The target is a PTS EIIB type-3 domain-containing protein from Enterococcus.

Target sequence: MEKVVFIDRSTLAGSLIKIFARNIQLLSEDQISVTVVTPERLANYRFAQEKLVLVDPLLSLTDPMIKQAIPPRIKRLSFPVNHYSGMNTEAILELIQQA

Starting nanobody, numbered sequentially along the chain: EVQLVESGGGLVQPGGSLRLSCAASGFTFTNYVMAWYRQAPGKGRELVAGIDNIGLAVYADSVKGRFTISRDNAKNTLYLQMNSLRPEDTAVYYCAARPSEVTLDDDELHWGQGTLVTVSS

Co-folded model of the target and the binder:
């Protein structure tokens, strides 16, 4: 089971990033575990063996210190929202698998 | 070459409105996150508002409810509607851009030259 973190600027339960996280776990048949973390919780989040962190692309604008909260040993990418229409979960899954 | 050209700055009385524009060229506009920053005299550059390539927006607390960021992807133009202006909004306003799909280790912003907004009686 691979572990991935999504960092989400929204506290809403139905945010786009939370929907992707649920759909990735379903599409991978639970071979990928996704934890969604908000900036408020990030300071106390303990990273371990996570393969990848995907970060809301606007979050580095509002909180430039966010990338420093993620250990440099973990790959950190901007969340690719280009394919928002159609909810391209398969592209996100492929990104995670190839990371 | 990424080019960002701001316009629409000027002198306005407190309580007034201005609309800033940023004409963008040299990149595929719909693949970029866009933002407005400002720098007041003697202060650092601070985020005002940001908008991602699908139209979701964030605002600094100091401007929420007064400023609206928008983008017109057909015209490659970013906007900032500024209402209920206050003297503390006086600053040089900068348009900024970067690709939406970058590593966080190489996420530098491209900057315009800025447009001055002065809010004074």
């Amino acid at each position: 089971m691979e572990k991935v973190v999504f960092i989400d600027r929204s506290t809403l339960a139905g945010s786009l990033i939370k929907i992707f996280a649920r759909n990735i776990q379903l599409l991978s048949e639970d071979q990928i575990s996704v934890t969604v973390v908000t900036p408020e919780r990030l300071a106390n989040y303990r990273f371990a063996q996570e393969k990848l962190v995907l970060v809301d692309p606007l979050l580095s604008l509002t909180d430039p210190m966010i990338k420093q909260a993620i250990p440099p040993r973990i790959k950190r990418l901007s969340f690719p929202v280009n394919h928002y229409s159609g909810m391209n979960t398969e592209a996100i899954l492929e990104l995670i698998q190839q990371a | 070459e990424v080019q960002l050209v701001e316009s629409g700055g000027g002198l306005v009385q407190p309580g007034g409105s201005l609309r800033l524009s940023c004409a963008a060229s040299g990149f595929t506009f719909t693949n970029y996150v866009m933002a407005w920053y400002r720098q007041a005299p003697g202060k650092g550059r601070e985020l005002v508002a940001g908008i991602d390539n699908i139209g979701l927006a964030v605002y600094a607390d100091s401007v929420k409810g007064r400023f609206t960021i928008s983008r017109d992807n057909a015209k490659n133009t970013l906007y900032l509607q500024m209402n209920s202006l206050r003297p503390e909004d006086t600053a040089v306003y900068y348009c900024a851009a970067r690709p939406s799909e970058v590593t966080l280790d190489d996420d530098e912003l491209h900057w315009g030259q800025g447009t001055l907004v002065t809010v004074s009686s």

All structures here were computed rather than measured, so every effect on binding is a prediction.

The first mutant, Arg98→Ile in the nanobody's CDR3, was predicted to be damaging. It exchanged a long, positively charged side chain for a branched hydrophobic one. Neither the starting design nor the mutant could be placed reliably on the target, so there were no trustworthy contacts to explain the difference.

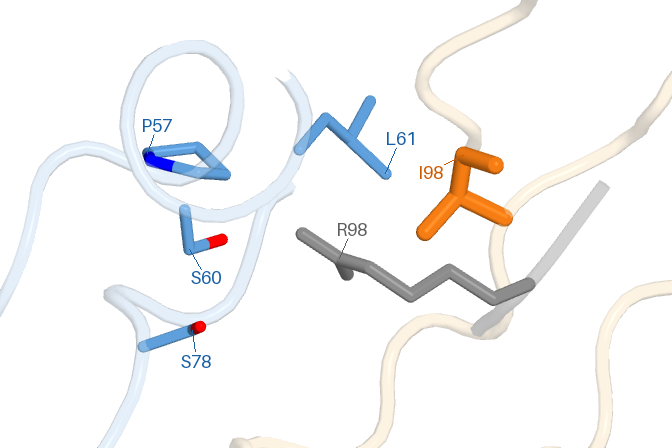
Arg98→Ile with target Pro57, Ser60, Leu61 and Ser78, showing the old side chain in gray, the new one in orange and target residues in blue. Throughout, dashed lines are the polar contacts of just the one model drawn; the text counts only contacts that most of the models share.

Val102→Leu, also in CDR3, was predicted to destabilize the complex. The side chain stayed hydrophobic and grew by one carbon, but the binding mode remained uncertain and offered no explanation. The starting design stayed as the parent sequence.

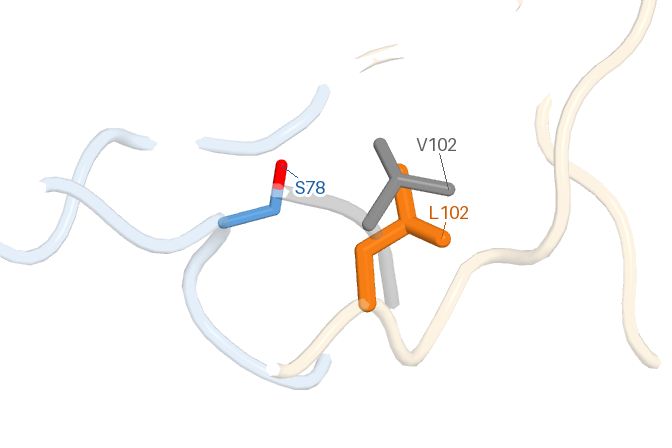
Val102→Leu beside target Ser78.

Reversing a charge with Arg98→Glu was predicted to be damaging as well. Both a hydrophobic and an acidic replacement had now fallen short, which suggested a preference for arginine, although without a dependable orientation no particular interaction could be credited.

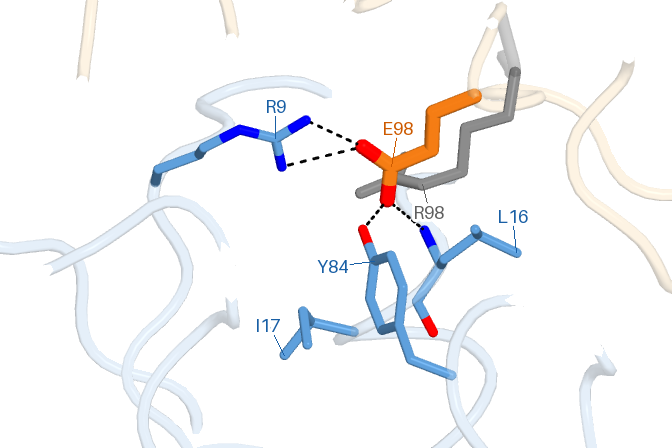
Arg98→Glu with target Arg9, Leu16, Ile17 and Tyr84, the old binder superimposed on the new pose.

Leu56→Gly in CDR2 was predicted to stabilize the complex greatly, and this mutant became the parent sequence. The nanobody now had a well-defined position, in which its Gly56 only grazed target Arg9 and Leu58. So little contact was unlikely to supply the gain directly. More plausibly, removing the leucine relieved crowding, or glycine allowed a backbone shape that other residues adopt less easily.

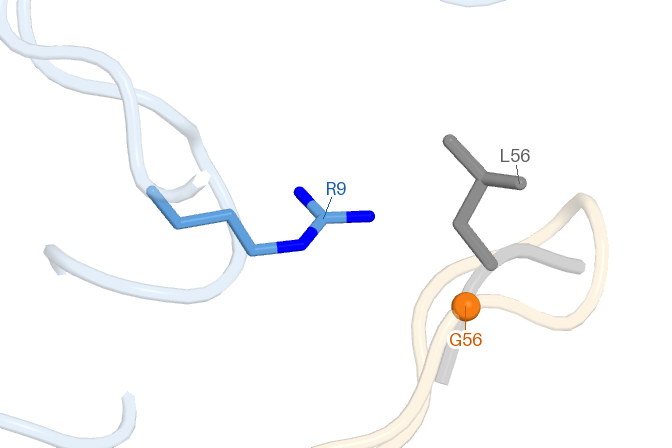
Leu56→Gly next to target Arg9.

In CDR3, Leu104→Asp was predicted to be severely damaging. The leucine had rested against target Val55, Ser60, Lys67, Arg76 and Leu77, while its backbone hydrogen-bonded to Lys67 and to the backbone of Arg76. With aspartate, the nanobody no longer had a reliable placement. A nearby lysine and arginine can make an acid look attractive, but this site probably needed a nonpolar group to cover the valine, the leucine and the hydrocarbon stems of those basic residues.

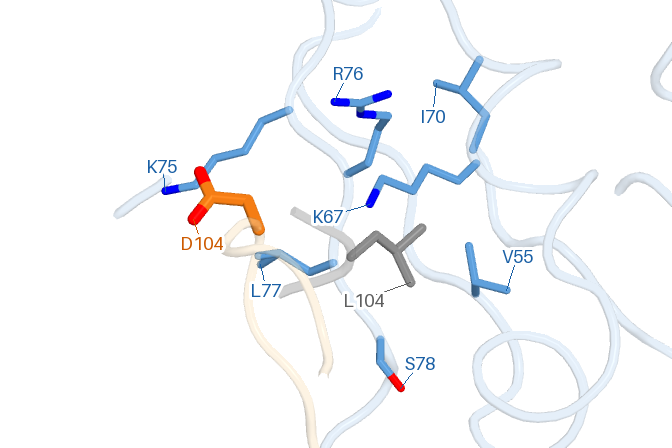
Leu104→Asp laid onto the earlier design's pose, with target residues including Val55, Lys67, Arg76 and Leu77.

The CDR3 mutation Glu101→Pro was predicted to be advantageous and was carried forward. Proline lay against target Pro80, as glutamate had, and the new interactions appeared on either side of it. Binder Ser100 gained a hydrogen bond to the backbone of target Phe79, and the backbone of binder Val102 gained one to target Ser78. Because its ring restricts backbone rotation, proline may have held the loop in a shape suited to these bonds.

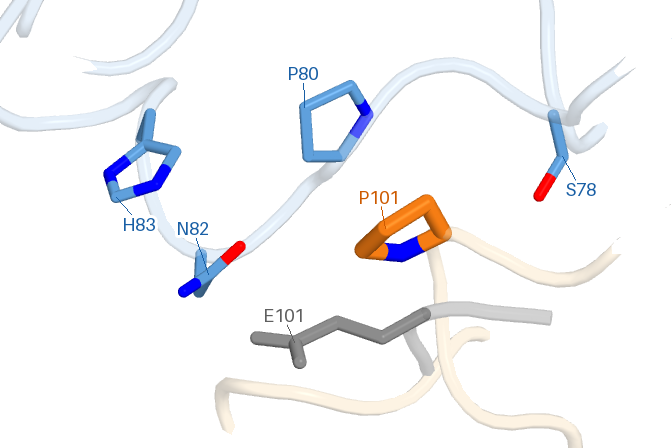
Glu101→Pro with target Ser78, Pro80, Asn82 and His83.

Leu104→Arg was predicted to destabilize the complex markedly. Leucine's packing against target Val55, Lys67, Arg76 and Leu77 dwindled to glancing contact with the last two, and the backbone bond to Arg76 disappeared. Binder Val102 also lost its backbone pairing with target Ser78, and gains elsewhere, such as binder Val33 meeting target Val81, did not compensate. Arginine probably suited neither the hydrophobic patch nor the positive charges around it.

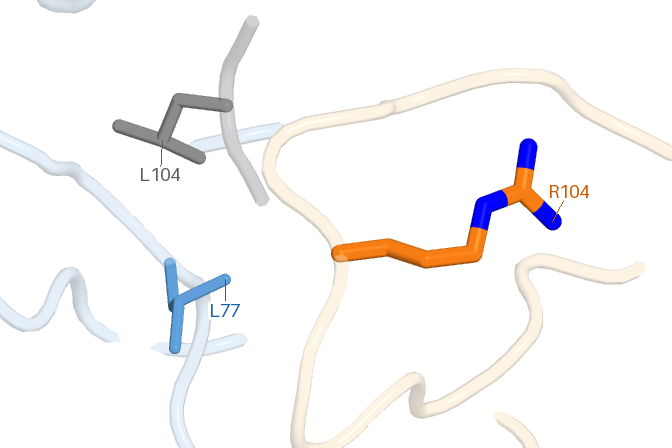
Leu104→Arg with target Leu77, the old binder superimposed on the new pose.

Back in CDR2, Gly56→Phe was predicted to be highly damaging. Despite its size, phenylalanine made only the same marginal contact with target Arg9 and Leu58. Nearby, binder Ile54 came away from target Tyr84, while binder Asn53 gained a hydrogen bond to target Ser85. Taken with the earlier leucine, this suggested that bulk at position 56 disturbed the seating of the loop without adding useful packing.

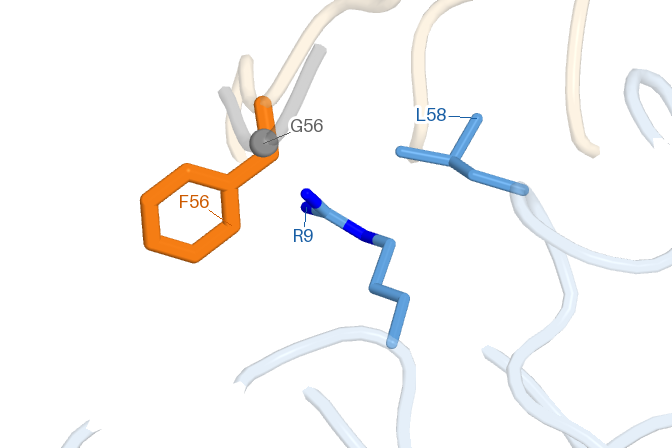
Gly56→Phe near target Arg9 and Leu58.

Val33→Leu in CDR1 was predicted to be strongly destabilizing. Valine had packed against target Pro57 alone, whereas leucine also reached Leu58, Leu61 and Val81. Once more, binder Ile54 lost target Tyr84 as binder Asn53 bonded to target Ser85. The longer side chain may have pushed the neighboring CDR2 out of place, so that broader contact at one position came at the expense of the overall fit.

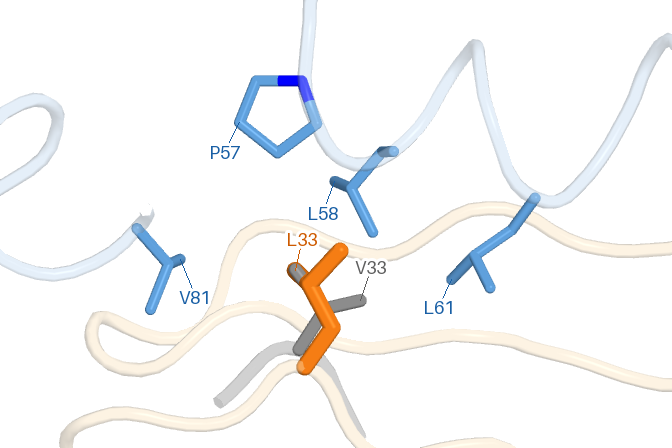
Val33→Leu among target Pro57, Leu58, Leu61 and Val81.

Val102→Thr was predicted to stabilize the complex and joined the parent sequence. Both residues used their backbone to hydrogen-bond with target Ser78, so the contacts did not account for the improvement. One possibility was that threonine kept valine's branched shape, which favors an extended backbone, while its hydroxyl better suited polar surroundings.

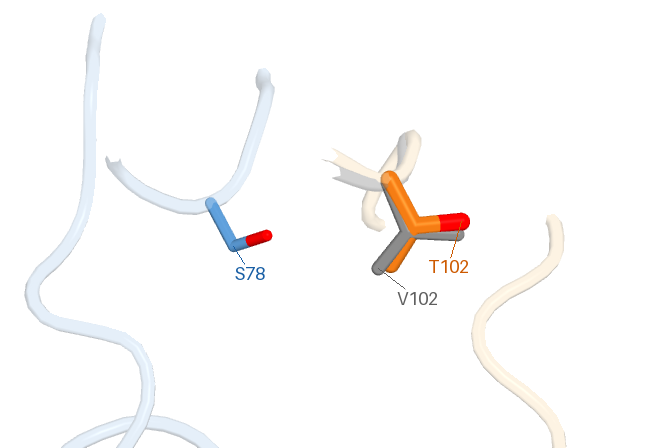
Val102→Thr alongside target Ser78.

The CDR2 mutation Val58→Trp was predicted to be very damaging. Valine had sat against target Leu58 and Thr62, and tryptophan kept only Thr62. Farther away, binder Ser100 lost its packing with target Pro57 and its backbone pairing with target Val81, although binder Arg98 and Leu104 picked up contacts. The indole was probably too large to fit without shifting the nanobody.

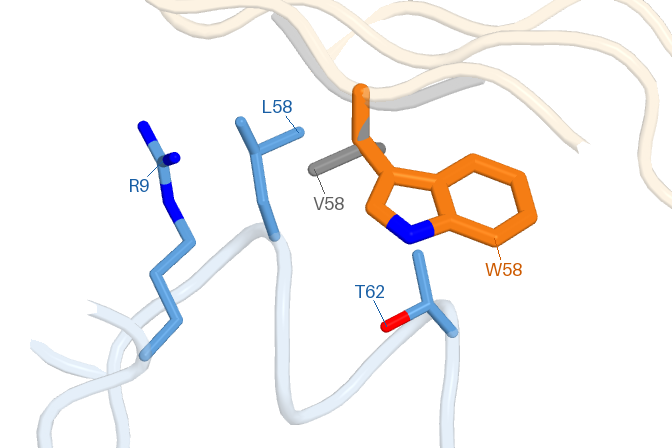
Val58→Trp with target Arg9, Leu58 and Thr62.

With Pro101→Gln, the complex was predicted to be destabilized. Where proline had packed against target Pro80, glutamine merely brushed Ser78, Pro80 and Leu95. New contacts formed elsewhere, but binder Ser100 lost its contact with target Pro57 and its hydrogen bonds to target Ser78 and the Phe79 backbone. This supported the idea that proline helped by positioning its neighbors.

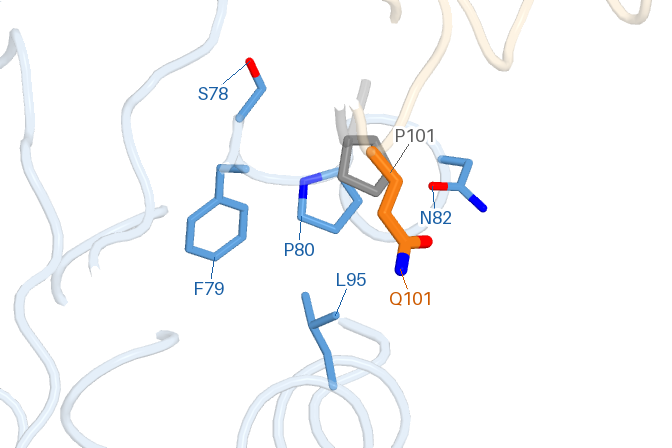
Pro101→Gln with target Ser78, Phe79, Pro80, Asn82 and Leu95.

Leu104→Asp, tried on a parent sequence that now carried Pro101 and Thr102, was again predicted to be severely damaging. Leucine's packing and its backbone bonds to target Lys67 and Arg76 gave way to a faint touch on target Leu77. Binder Ser100 also lost its hold on target Pro57 and Ser78. The changes to the loop had apparently not made the hydrophobic anchor dispensable.

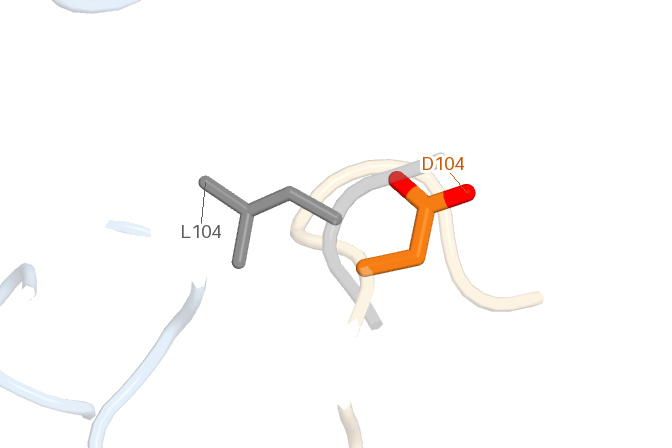
Leu104→Asp, with the old binder superimposed on the new pose.

In CDR1, Tyr32→Met was predicted to destabilize the complex substantially. Both side chains only skimmed target Val81, so direct contact explained little. Binder Ser100, however, lost its packing with target Pro57 and its backbone pairing with target Val81. The aromatic ring may have supported CDR3 from within the nanobody, a job that a flexible methionine would do less well.

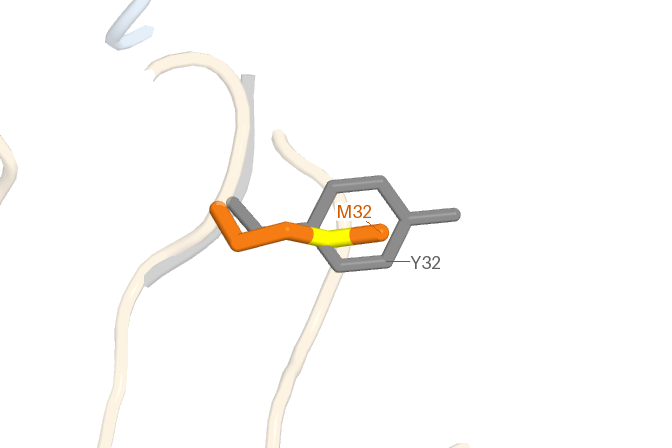
Close-up of Tyr32→Met in the nanobody.

Ser100→Met in CDR3 was predicted to be highly damaging. Serine had nestled against target Pro57 and Val81, hydrogen-bonding to Ser78 and the Phe79 backbone and pairing its own backbone with that of Val81. Methionine packed against target Pro80 and Val81 but made none of those bonds, and binder Pro101 and Thr102 lost interactions too. The site appeared to need a small side chain with a hydroxyl to satisfy the target's polar groups.

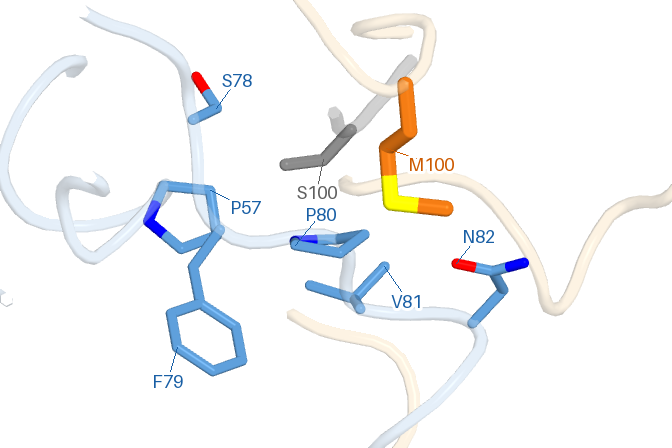
Ser100→Met with target Pro57 and the stretch from Ser78 to Asn82.

Shortening a side chain with Val58→Ala was predicted to be strongly destabilizing. Alanine scarcely reached target Leu58 and Thr62, against which valine had packed, and binder Ser100 lost interactions with target Pro57 and Ser78. Since tryptophan had also fared badly, the position seemed to call for a medium-sized side chain that filled the space without overfilling it.

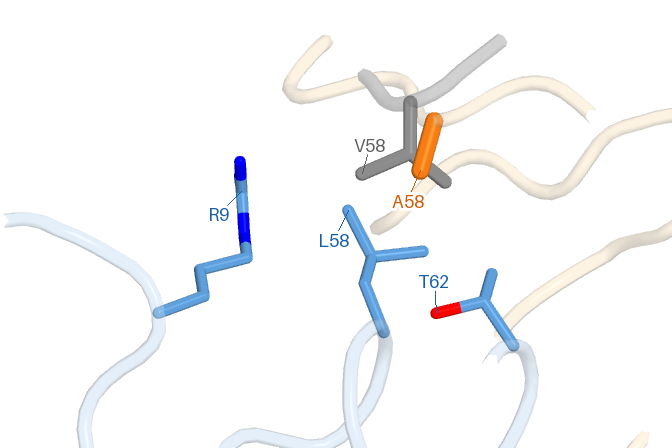
Val58→Ala near target Arg9, Leu58 and Thr62.

Thr102→His was predicted to be tolerated, with essentially no change, and the parent sequence kept threonine. Histidine preserved the backbone bonds to target Ser78 and added packing and a side-chain hydrogen bond there. Binder Ser100, however, lost target Pro57 and traded its backbone pairing with target Val81 for a side-chain bond. The gains and losses may have roughly canceled.

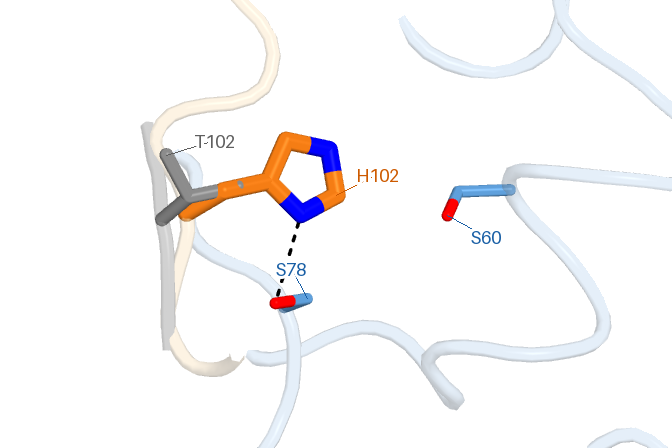
Thr102→His with target Ser60 and Ser78.

The best design overall was Leu56→Gly + Glu101→Pro + Val102→Thr. It was predicted to form a far more stable complex than the starting nanobody, with a confidently modeled interface.

Final sequence: EVQLVESGGGLVQPGGSLRLSCAASGFTFTNYVMAWYRQAPGKGRELVAGIDNIGGAVYADSVKGRFTISRDNAKNTLYLQMNSLRPEDTAVYYCAARPSPTTLDDDELHWGQGTLVTVSS

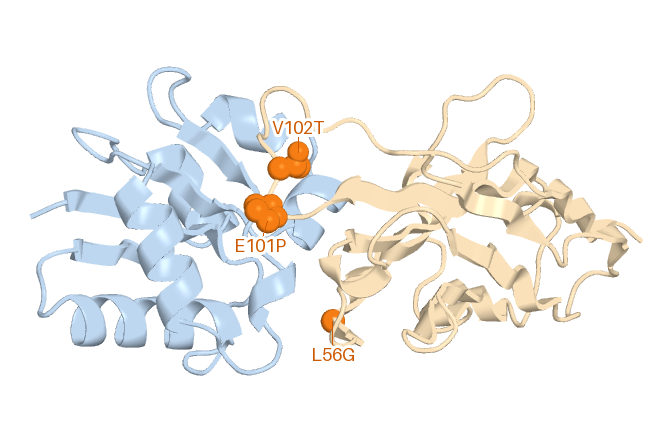
The whole final complex, with the target in pale blue, the binder in pale orange and the side chains that differ from the start as orange spheres.

The predictions favored a binder whose CDR3 ran along target residues Arg76 to Val81 and paired with their backbone. In that loop, they preferred a small hydroxyl-bearing serine at 100, a rigid proline at 101, a polar threonine or histidine at 102, and a hydrophobic leucine at 104 against target Val55 and Leu77. Binder Arg98 added a hydrogen bond to target Ser60, and binder Asp105, which was never varied, formed a salt bridge with target Arg76.

Outside CDR3, the models favored valines at binder positions 33 and 58 to cover target Pro57, Leu58 and Thr62, along with glycine at 56 and tyrosine at 32, even though those two hardly met the target. Binder Leu47 lay against target Leu61 and Thr62, and binder Asp52, Asn53 and Ile54 together covered target Leu58, Val81 and Tyr84, but no alternatives were tested at those binder positions. The changes to avoid, according to the predictions, were a charge of either sign at binder position 104, added bulk at 33, 56 or 100, a much larger or smaller residue at 58, and the loss of Tyr32, Arg98 or Pro101.